Designing a minibinder against a Cronobacter phage tail assembly protein

A methionine on one helix of the target, a phage tail assembly protein from Cronobacter, lies at the center of a largely nonpolar site. We follow a 66-residue minibinder as substitutions are tried against this surface. Nothing here is measured: structures and effects on binding all come from computation.

Target sequence: MTQTNENTVTLVNPVKRGEQEISTITVIKPNAGTLRGVGLAALATCEVDALIKVLPRMTYPNLTEQEVIALELPDLMALAGKVVGFLSPTSEA

Starting binder: SPYAAVLAVLTPRQRRRFERRMREHPEILRRPEADAMLRVFEEQVRGVSDGELEMELNLFVRLMLQ

Predicted structure:
Amino acid sequence: MTQTNENTVTLVNPVKRGEQEISTITVIKPNAGTLRGVGLAALATCEVDALIKVLPRMTYPNLTEQEVIALELPDLMALAGKVVGFLSPTSEA
Amino acid sequence: SPYAAVLAVLTPRQRRRFERRMREHPEILRRPEADAMLRVFEEQVRGVSDGELEMELNLFVRLMLQ
Repeated sequence: MTQTNENTVTLVNPVKRGEQEISTITVIKPNAGTLRGVGLAALATCEVDALIKVLPRMTYPNLTEQEVIALELPDLMALAGKVVGFLSPTSEA
Repeated sequence: SPYAAVLAVLTPRQRRRFERRMREHPEILRRPEADAMLRVFEEQVRGVSDGELEMELNLFVRLMLQ
């Protein structure tokens, strides 16, 4: 499990799975396998289609693509912001 | 306000970049979801580097202009 507060998102609109709700999602740091088949340029420019493909691979519990498509915009941004944070240049110079 | 809260967590250079983007797209802050999105943005940019801010700001603007 990741160290969770910096990479954990509490959804404003929980994802419903029958009688269960998912309201807390941890975004997991990607590796090359996570990003396979997703254009790095598309992800770097925050294309929504790229986010929809990568988020199921980077969330715990794993969301489905349909659940990602159904997210309200603030919840999508909260998750996508963590993804972008993992991909951002650092100032390690 | 959520806008003011964002400014409060940014360095002066980061504020100028954020304010410039909002001036370039004045319709963003008129959207009904703007306050909710700004509250999320504040959390995403607290304490980030200038490079991280640029990426988070690109995400924010992209989603708000859809």

That methionine is the target's Met77. From the binder's fourth and fifth helices, Met37, Val40, Leu59, Phe60 and Leu63 gather around it, while Gln44 and Arg62 form hydrogen bonds to the target's backbone. Every substitution is in the binder, and each round modifies and is compared with the template, the best design so far.

Round 1 tries Met37→Leu, where the methionine rests against the target's Leu73, Pro74 and Met77. The sequence containing leucine is predicted to bind much more loosely. No reliable placement on the target emerges, so we cannot inspect its contacts. Leucine is similarly greasy but branched, and may fit poorly where a flexible, unbranched chain lay.

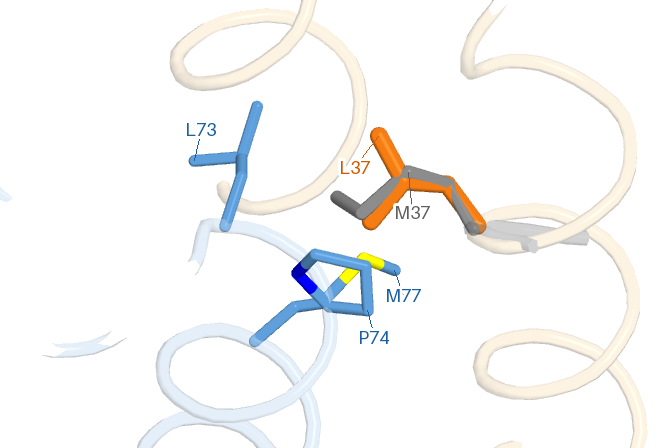
Met37→Leu beside Leu73, Pro74 and Met77, with the old side chain gray, the new one orange and target residues blue. These views use one predicted model apiece and draw its polar contacts as dashes; the text follows the consensus of the predictions, so the two can differ.

Round 2 combines Phe41→Gly/Arg62→Tyr. The phenylalanine only grazes the target's Met77, and the arginine hydrogen-bonds to the backbone of its Thr45. Under this pair, predicted affinity falls sharply. The binding arrangement is again uncertain, and this round cannot divide the blame between the substitutions.

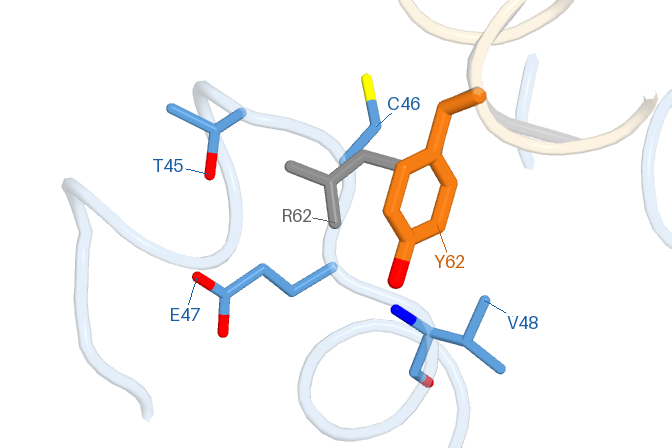
Arg62→Tyr, overlaid on the earlier design's pose, near the target's Thr45, Cys46, Glu47 and Val48.

Round 3 combines Val48→Ala/Asn58→Thr. The binder's Val48 sits in a loop without lasting target contact, and Asn58, on the fifth helix, just brushes the target's Cys46. The modelled effect on engagement is a large improvement, and this design becomes the template. Ala48 stays clear of the target, while Thr58 settles against Cys46. Threonine's methyl group may suit that sulfur-bearing neighbor, but neither substitution is tested alone, so the credit belongs to the pair.

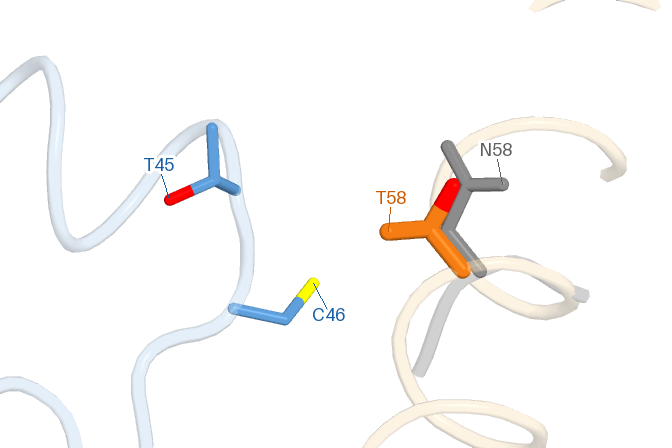
Asn58→Thr beside the target's Thr45 and Cys46.

Round 4 tries Gln44→Asn, shortening a fourth-helix side chain that hydrogen-bonds to the backbone of the target's Ala78. The prediction is an improvement, and Asn44 joins the template. The hydrogen bond moves to the backbone of Met77. With one fewer methylene, the amide plausibly reaches a partner while giving up less freedom of motion.

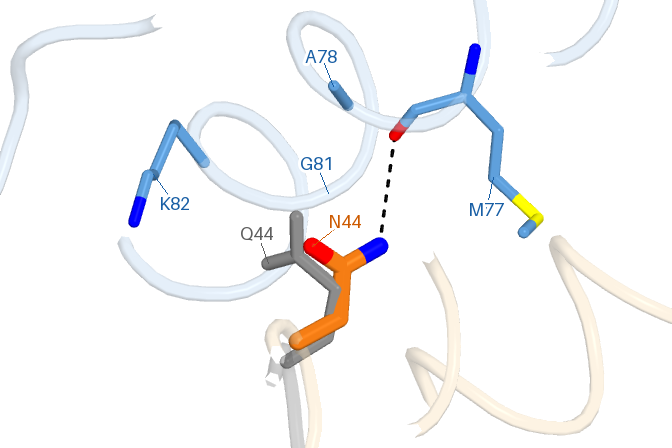
Gln44→Asn with the target's Met77, Ala78, Gly81 and Lys82.

Round 5 tries Glu52→Gln, at a fifth-helix position lying against the target's Ser88. In terms of predicted binding, it is neither a gain nor a loss, and the template stands. Glutamine keeps that contact; elsewhere, Arg62 meets the target's Glu47 and Thr58 leaves Cys46. The negative charge appears unnecessary here.

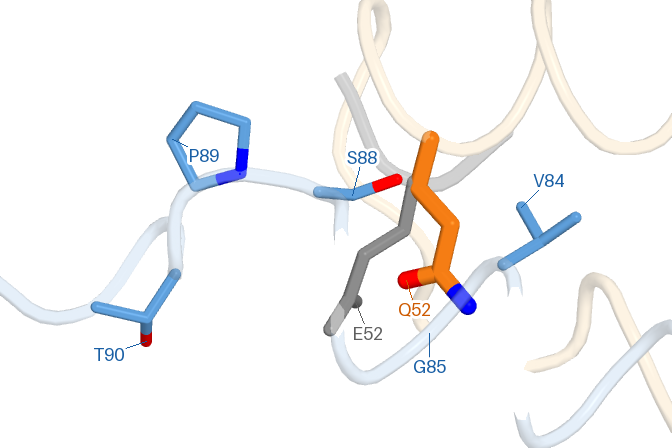
Glu52→Gln near the target's Val84, Gly85, Ser88, Pro89 and Thr90.

Round 6 tries Glu52→Asn at the same position beside Ser88. The sequence containing asparagine is expected to bind about as tightly as the template, and is not kept. Asn52 still reaches Ser88, while Met55 adds the target's Leu87 and Arg62 adds Glu47. This position seems indifferent to modest changes in length as well as charge.

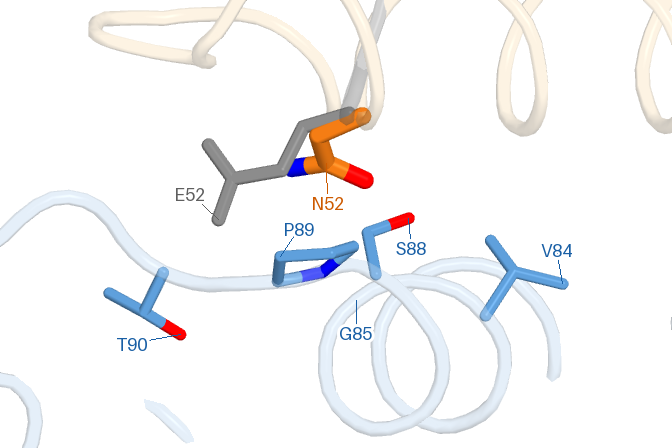
Glu52→Asn near the target's Val84, Gly85, Ser88, Pro89 and Thr90.

Round 7 tries Arg62→His. In the current template, the arginine bonds to the target's Thr45 backbone and leans on Cys46. Under this substitution, computed affinity goes down. Histidine only skims Thr45, Cys46 and Glu47, and the binder's Gln66 loses touch with the target's Val48. The short ring probably cannot deliver a hydrogen bond as far out as arginine does.

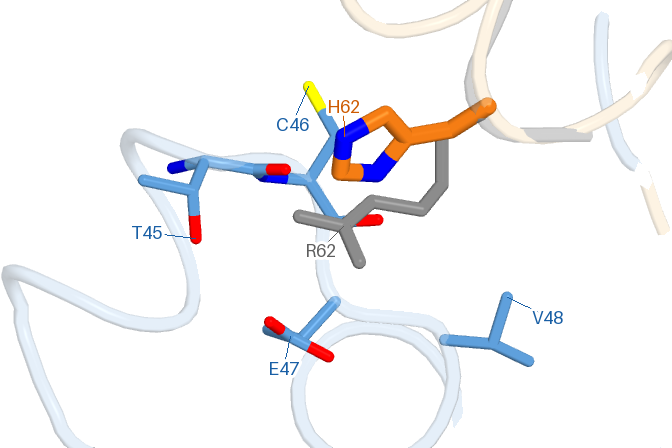
Arg62→His facing the target's Thr45, Cys46, Glu47 and Val48.

Round 8 tries Arg62→Phe, replacing the same partner of Thr45 and Cys46. The predicted effect is a severe reduction in engagement, with no dependable bound structure. Phenylalanine has neither a hydrogen-bond donor nor a charge, which likely makes it a poor match for exposed backbone next to the acidic Glu47.

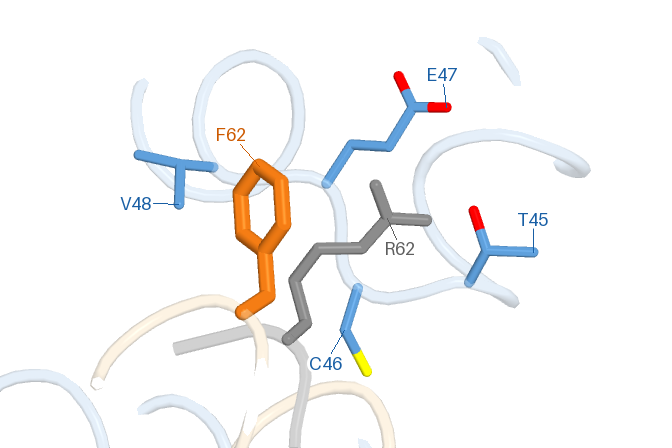
Arg62→Phe facing the target's Thr45, Cys46, Glu47 and Val48.

Round 9 tries Met55→Leu on the fifth helix, where methionine touches the target's Ala44, Val84 and Ser88. The calculation shows a neutral change, so Met55 stays. Leucine retains Val84 and Ser88 but no longer reaches Ala44. This patch apparently accepts either nonpolar shape, although the same exchange was costly at position 37.

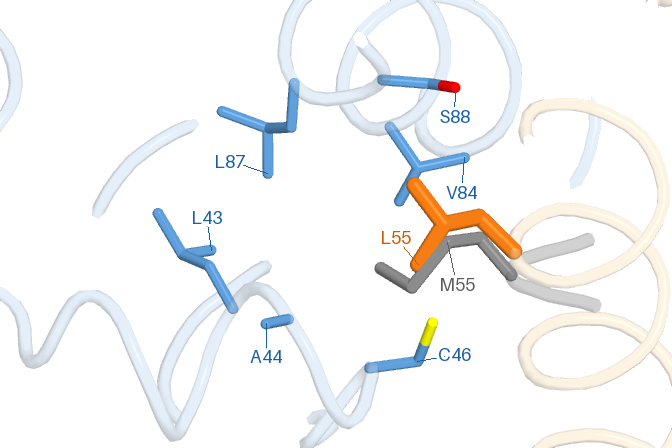
Met55→Leu among the target's Leu43, Ala44, Cys46, Val84, Leu87 and Ser88.

Round 10 tries Met37→Ile, returning to the side chain that spans the target's Leu73, Pro74 and Met77. In terms of predicted binding, this is a long step backward. Isoleucine touches the same residues; around it, Phe41 gains Met77, Leu63 gains Leu73, and Leu59 loses Met77. Those contacts alone do not explain so large a drop. Taken with leucine, it suggests that branched bulk here disturbs the seating of the helices.

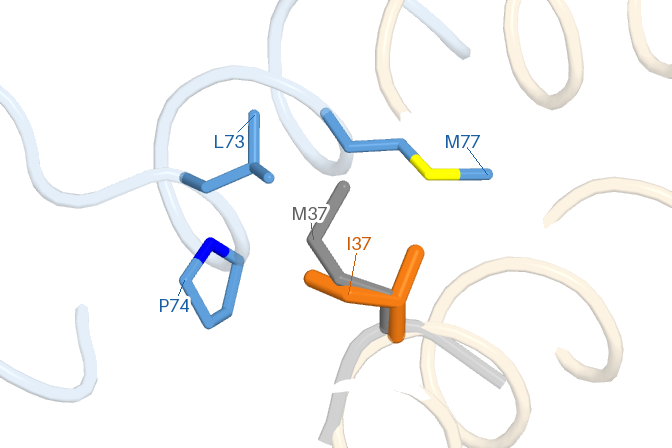
Met37→Ile against the target's Leu73, Pro74 and Met77.

Round 11 tries Glu56→Gln, where the fifth-helix glutamate lies over the target's Gly81 and Val84. The sequence containing glutamine is predicted to bind more tightly and becomes the template. Gln56 keeps Val84 and adds a hydrogen bond to the Gly81 backbone. Meanwhile Arg62 gains Glu47, Leu63 gains the target's Leu76, and Gln66 slips away from Val48. Glycine leaves its backbone accessible, and an amide can donate to a carbonyl where a carboxylate cannot, which probably accounts for the gain.

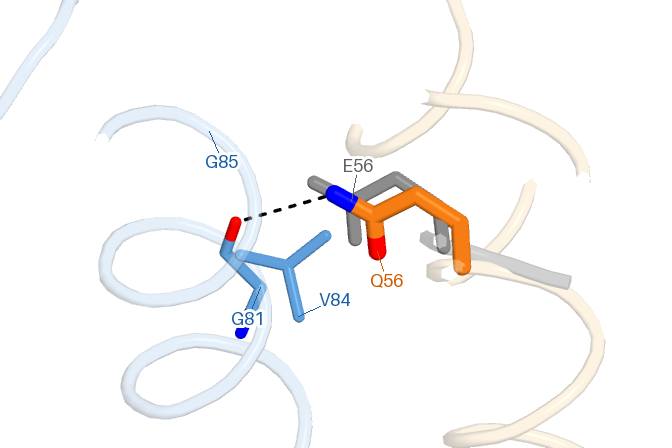
Glu56→Gln over the target's Gly81, Val84 and Gly85.

Round 12 tries Met37→Ala, trimming the side chain that covers the target's Leu73, Pro74 and Met77. Under this substitution, modelled affinity holds steady, and the template is unchanged. Alanine touches only Met77, which gains the binder's Met64 as a neighbor and loses Leu59. Methionine's wider reach thus seems dispensable, and the trouble with leucine and isoleucine more likely lies in their shape.

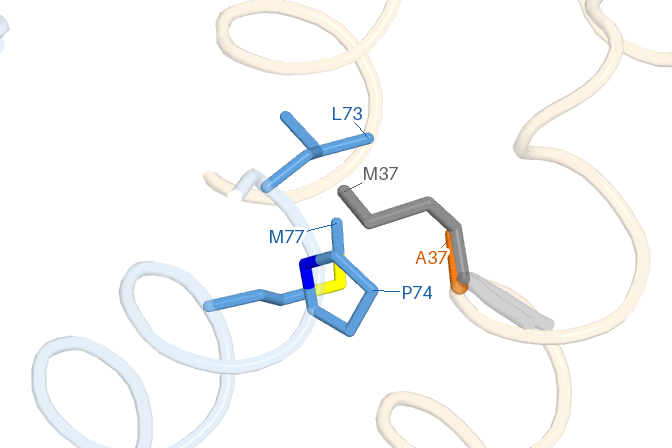
Met37→Ala beside the target's Leu73, Pro74 and Met77.

Round 13 tries Phe41→Ile, at a fourth-helix position on the fringe of the target's Met77. Predicted engagement is reduced relative to the template. Isoleucine makes the same glancing contact, so the interface offers no explanation. Its branch close to the backbone may sit awkwardly within the binder's own helix packing.

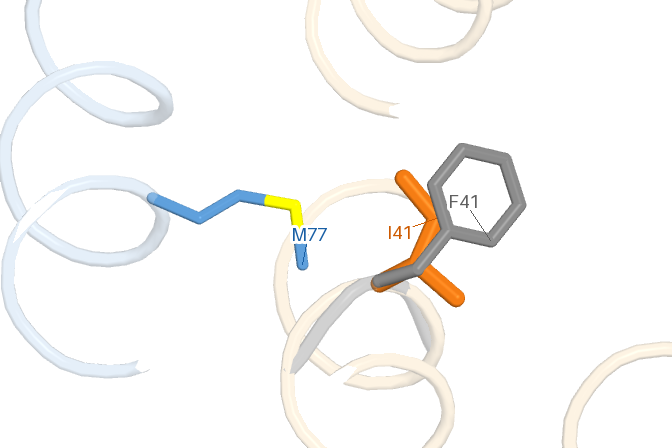
Phe41→Ile near the target's Met77.

Round 14 tries Phe41→Gly alone, removing the ring that grazes Met77. The computed result is a neutral change, which is not carried forward. Glycine likewise remains at the margin of Met77, so the ring seems to contribute little. This points toward Arg62→Tyr, or the combination, as the problem in round 2, though the template has since changed.

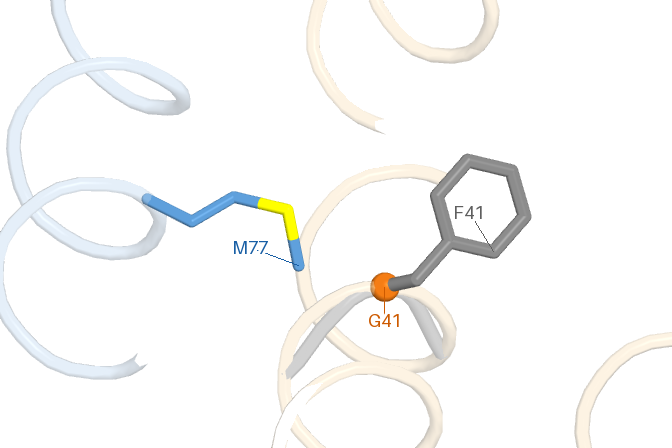
Phe41→Gly near the target's Met77.

Round 15 tries Gln66→Trp at the binder's last residue, which now scarcely reaches the target's Val48. In terms of expected binding, it is level with the template, so Gln66 remains. Tryptophan does lie against Val48, but a contact made from a presumably mobile chain end may be worth little.

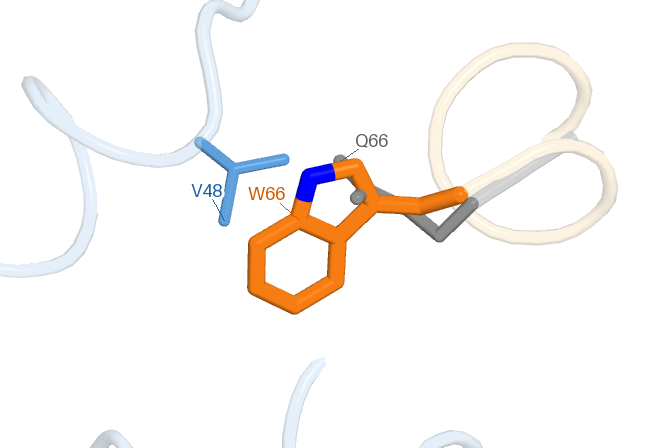
Gln66→Trp beside the target's Val48.

Round 16 tries Phe60→Tyr, adding a hydroxyl to a fifth-helix ring that presses on the target's Met77. The sequence containing tyrosine is predicted to bind with about the same tightness, and Phe60 is retained. Tyrosine preserves the contact. Aromatic faces pair well with methionine's sulfur, and the hydroxyl apparently neither helps nor interferes.

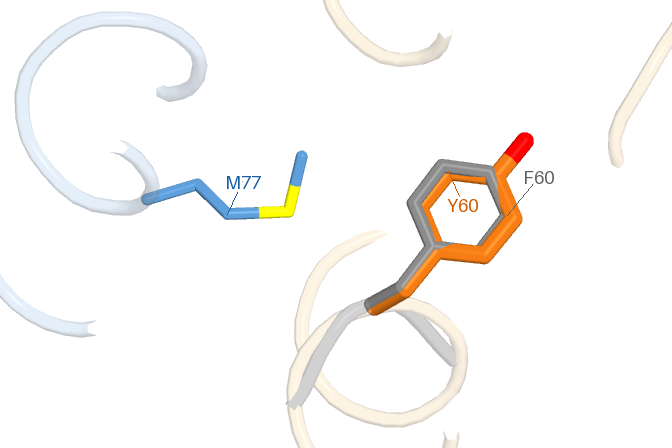
Phe60→Tyr against the target's Met77.

Round 17 tries Arg62→Tyr alone. The arginine now bonds to the target's Thr45 backbone and lies against Glu47. Under this substitution, predicted affinity goes down. Tyrosine contacts the target's Glu47 and Val48 but forfeits the hydrogen bond, and Leu63 loses Leu76. As with histidine and phenylalanine, a rigid ring seems unable to replace a long, positively charged donor.

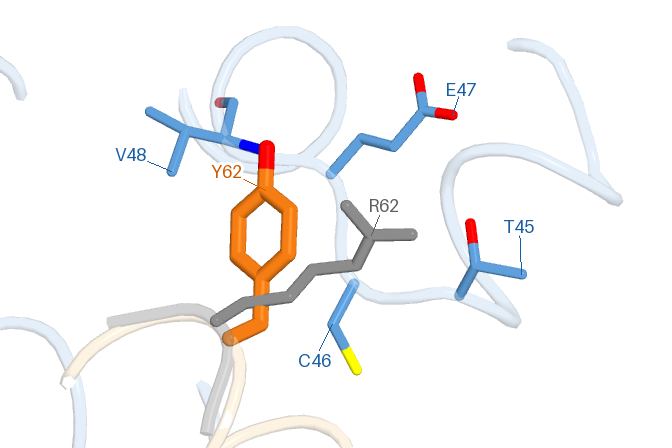
Arg62→Tyr facing the target's Thr45, Cys46, Glu47 and Val48.

Round 18 tries Phe60→Lys, again replacing the ring on the target's Met77. The modelled effect is a large loss of engagement. Lysine still touches Met77 and Asn44 gains Gly81, but Met37 loses the target's Leu73 and Pro74, and Val40 also loses Pro74. A flexible, charged chain in this nonpolar cluster probably unsettles the neighboring fourth helix, whereas tyrosine kept the supporting ring.

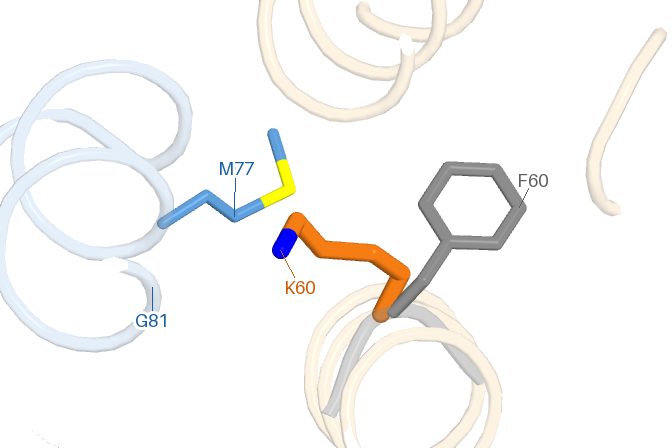
Phe60→Lys near the target's Met77 and Gly81.

The best design overall is the template from round 11, carrying Gln44→Asn/Val48→Ala/Asn58→Thr/Glu56→Gln. It is predicted to bind far better than the starting design, and its interface is modelled with confidence.

Final binder: SPYAAVLAVLTPRQRRRFERRMREHPEILRRPEADAMLRVFEENVRGASDGELEMQLTLFVRLMLQ

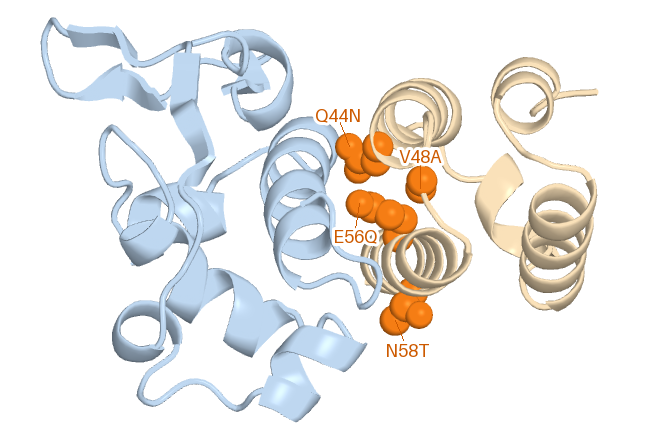
The whole final complex, with the target pale blue, the binder pale orange and side chains that differ from the start as orange spheres.

For this target, the predictions favor a nonpolar cluster around its Met77. On the binder, that means an aromatic ring at position 60, either phenylalanine or tyrosine, alongside Val40, Leu59 and Leu63, whose replacement is untested. Position 37 accepts methionine or alanine, and position 55 accepts methionine or leucine against the target's Val84.

Around that cluster, the predictions favor side chains that hydrogen-bond to the target's backbone: Asn44 to Met77, Gln56 to Gly81 and Arg62 to Thr45. Thr58, beside the target's Cys46, is favored in combination with Ala48. Positions 52 and 66 tolerate the changes tried without a predicted gain. The choices to avoid are leucine or isoleucine at 37, isoleucine at 41, lysine at 60, and a ring in place of the arginine at 62.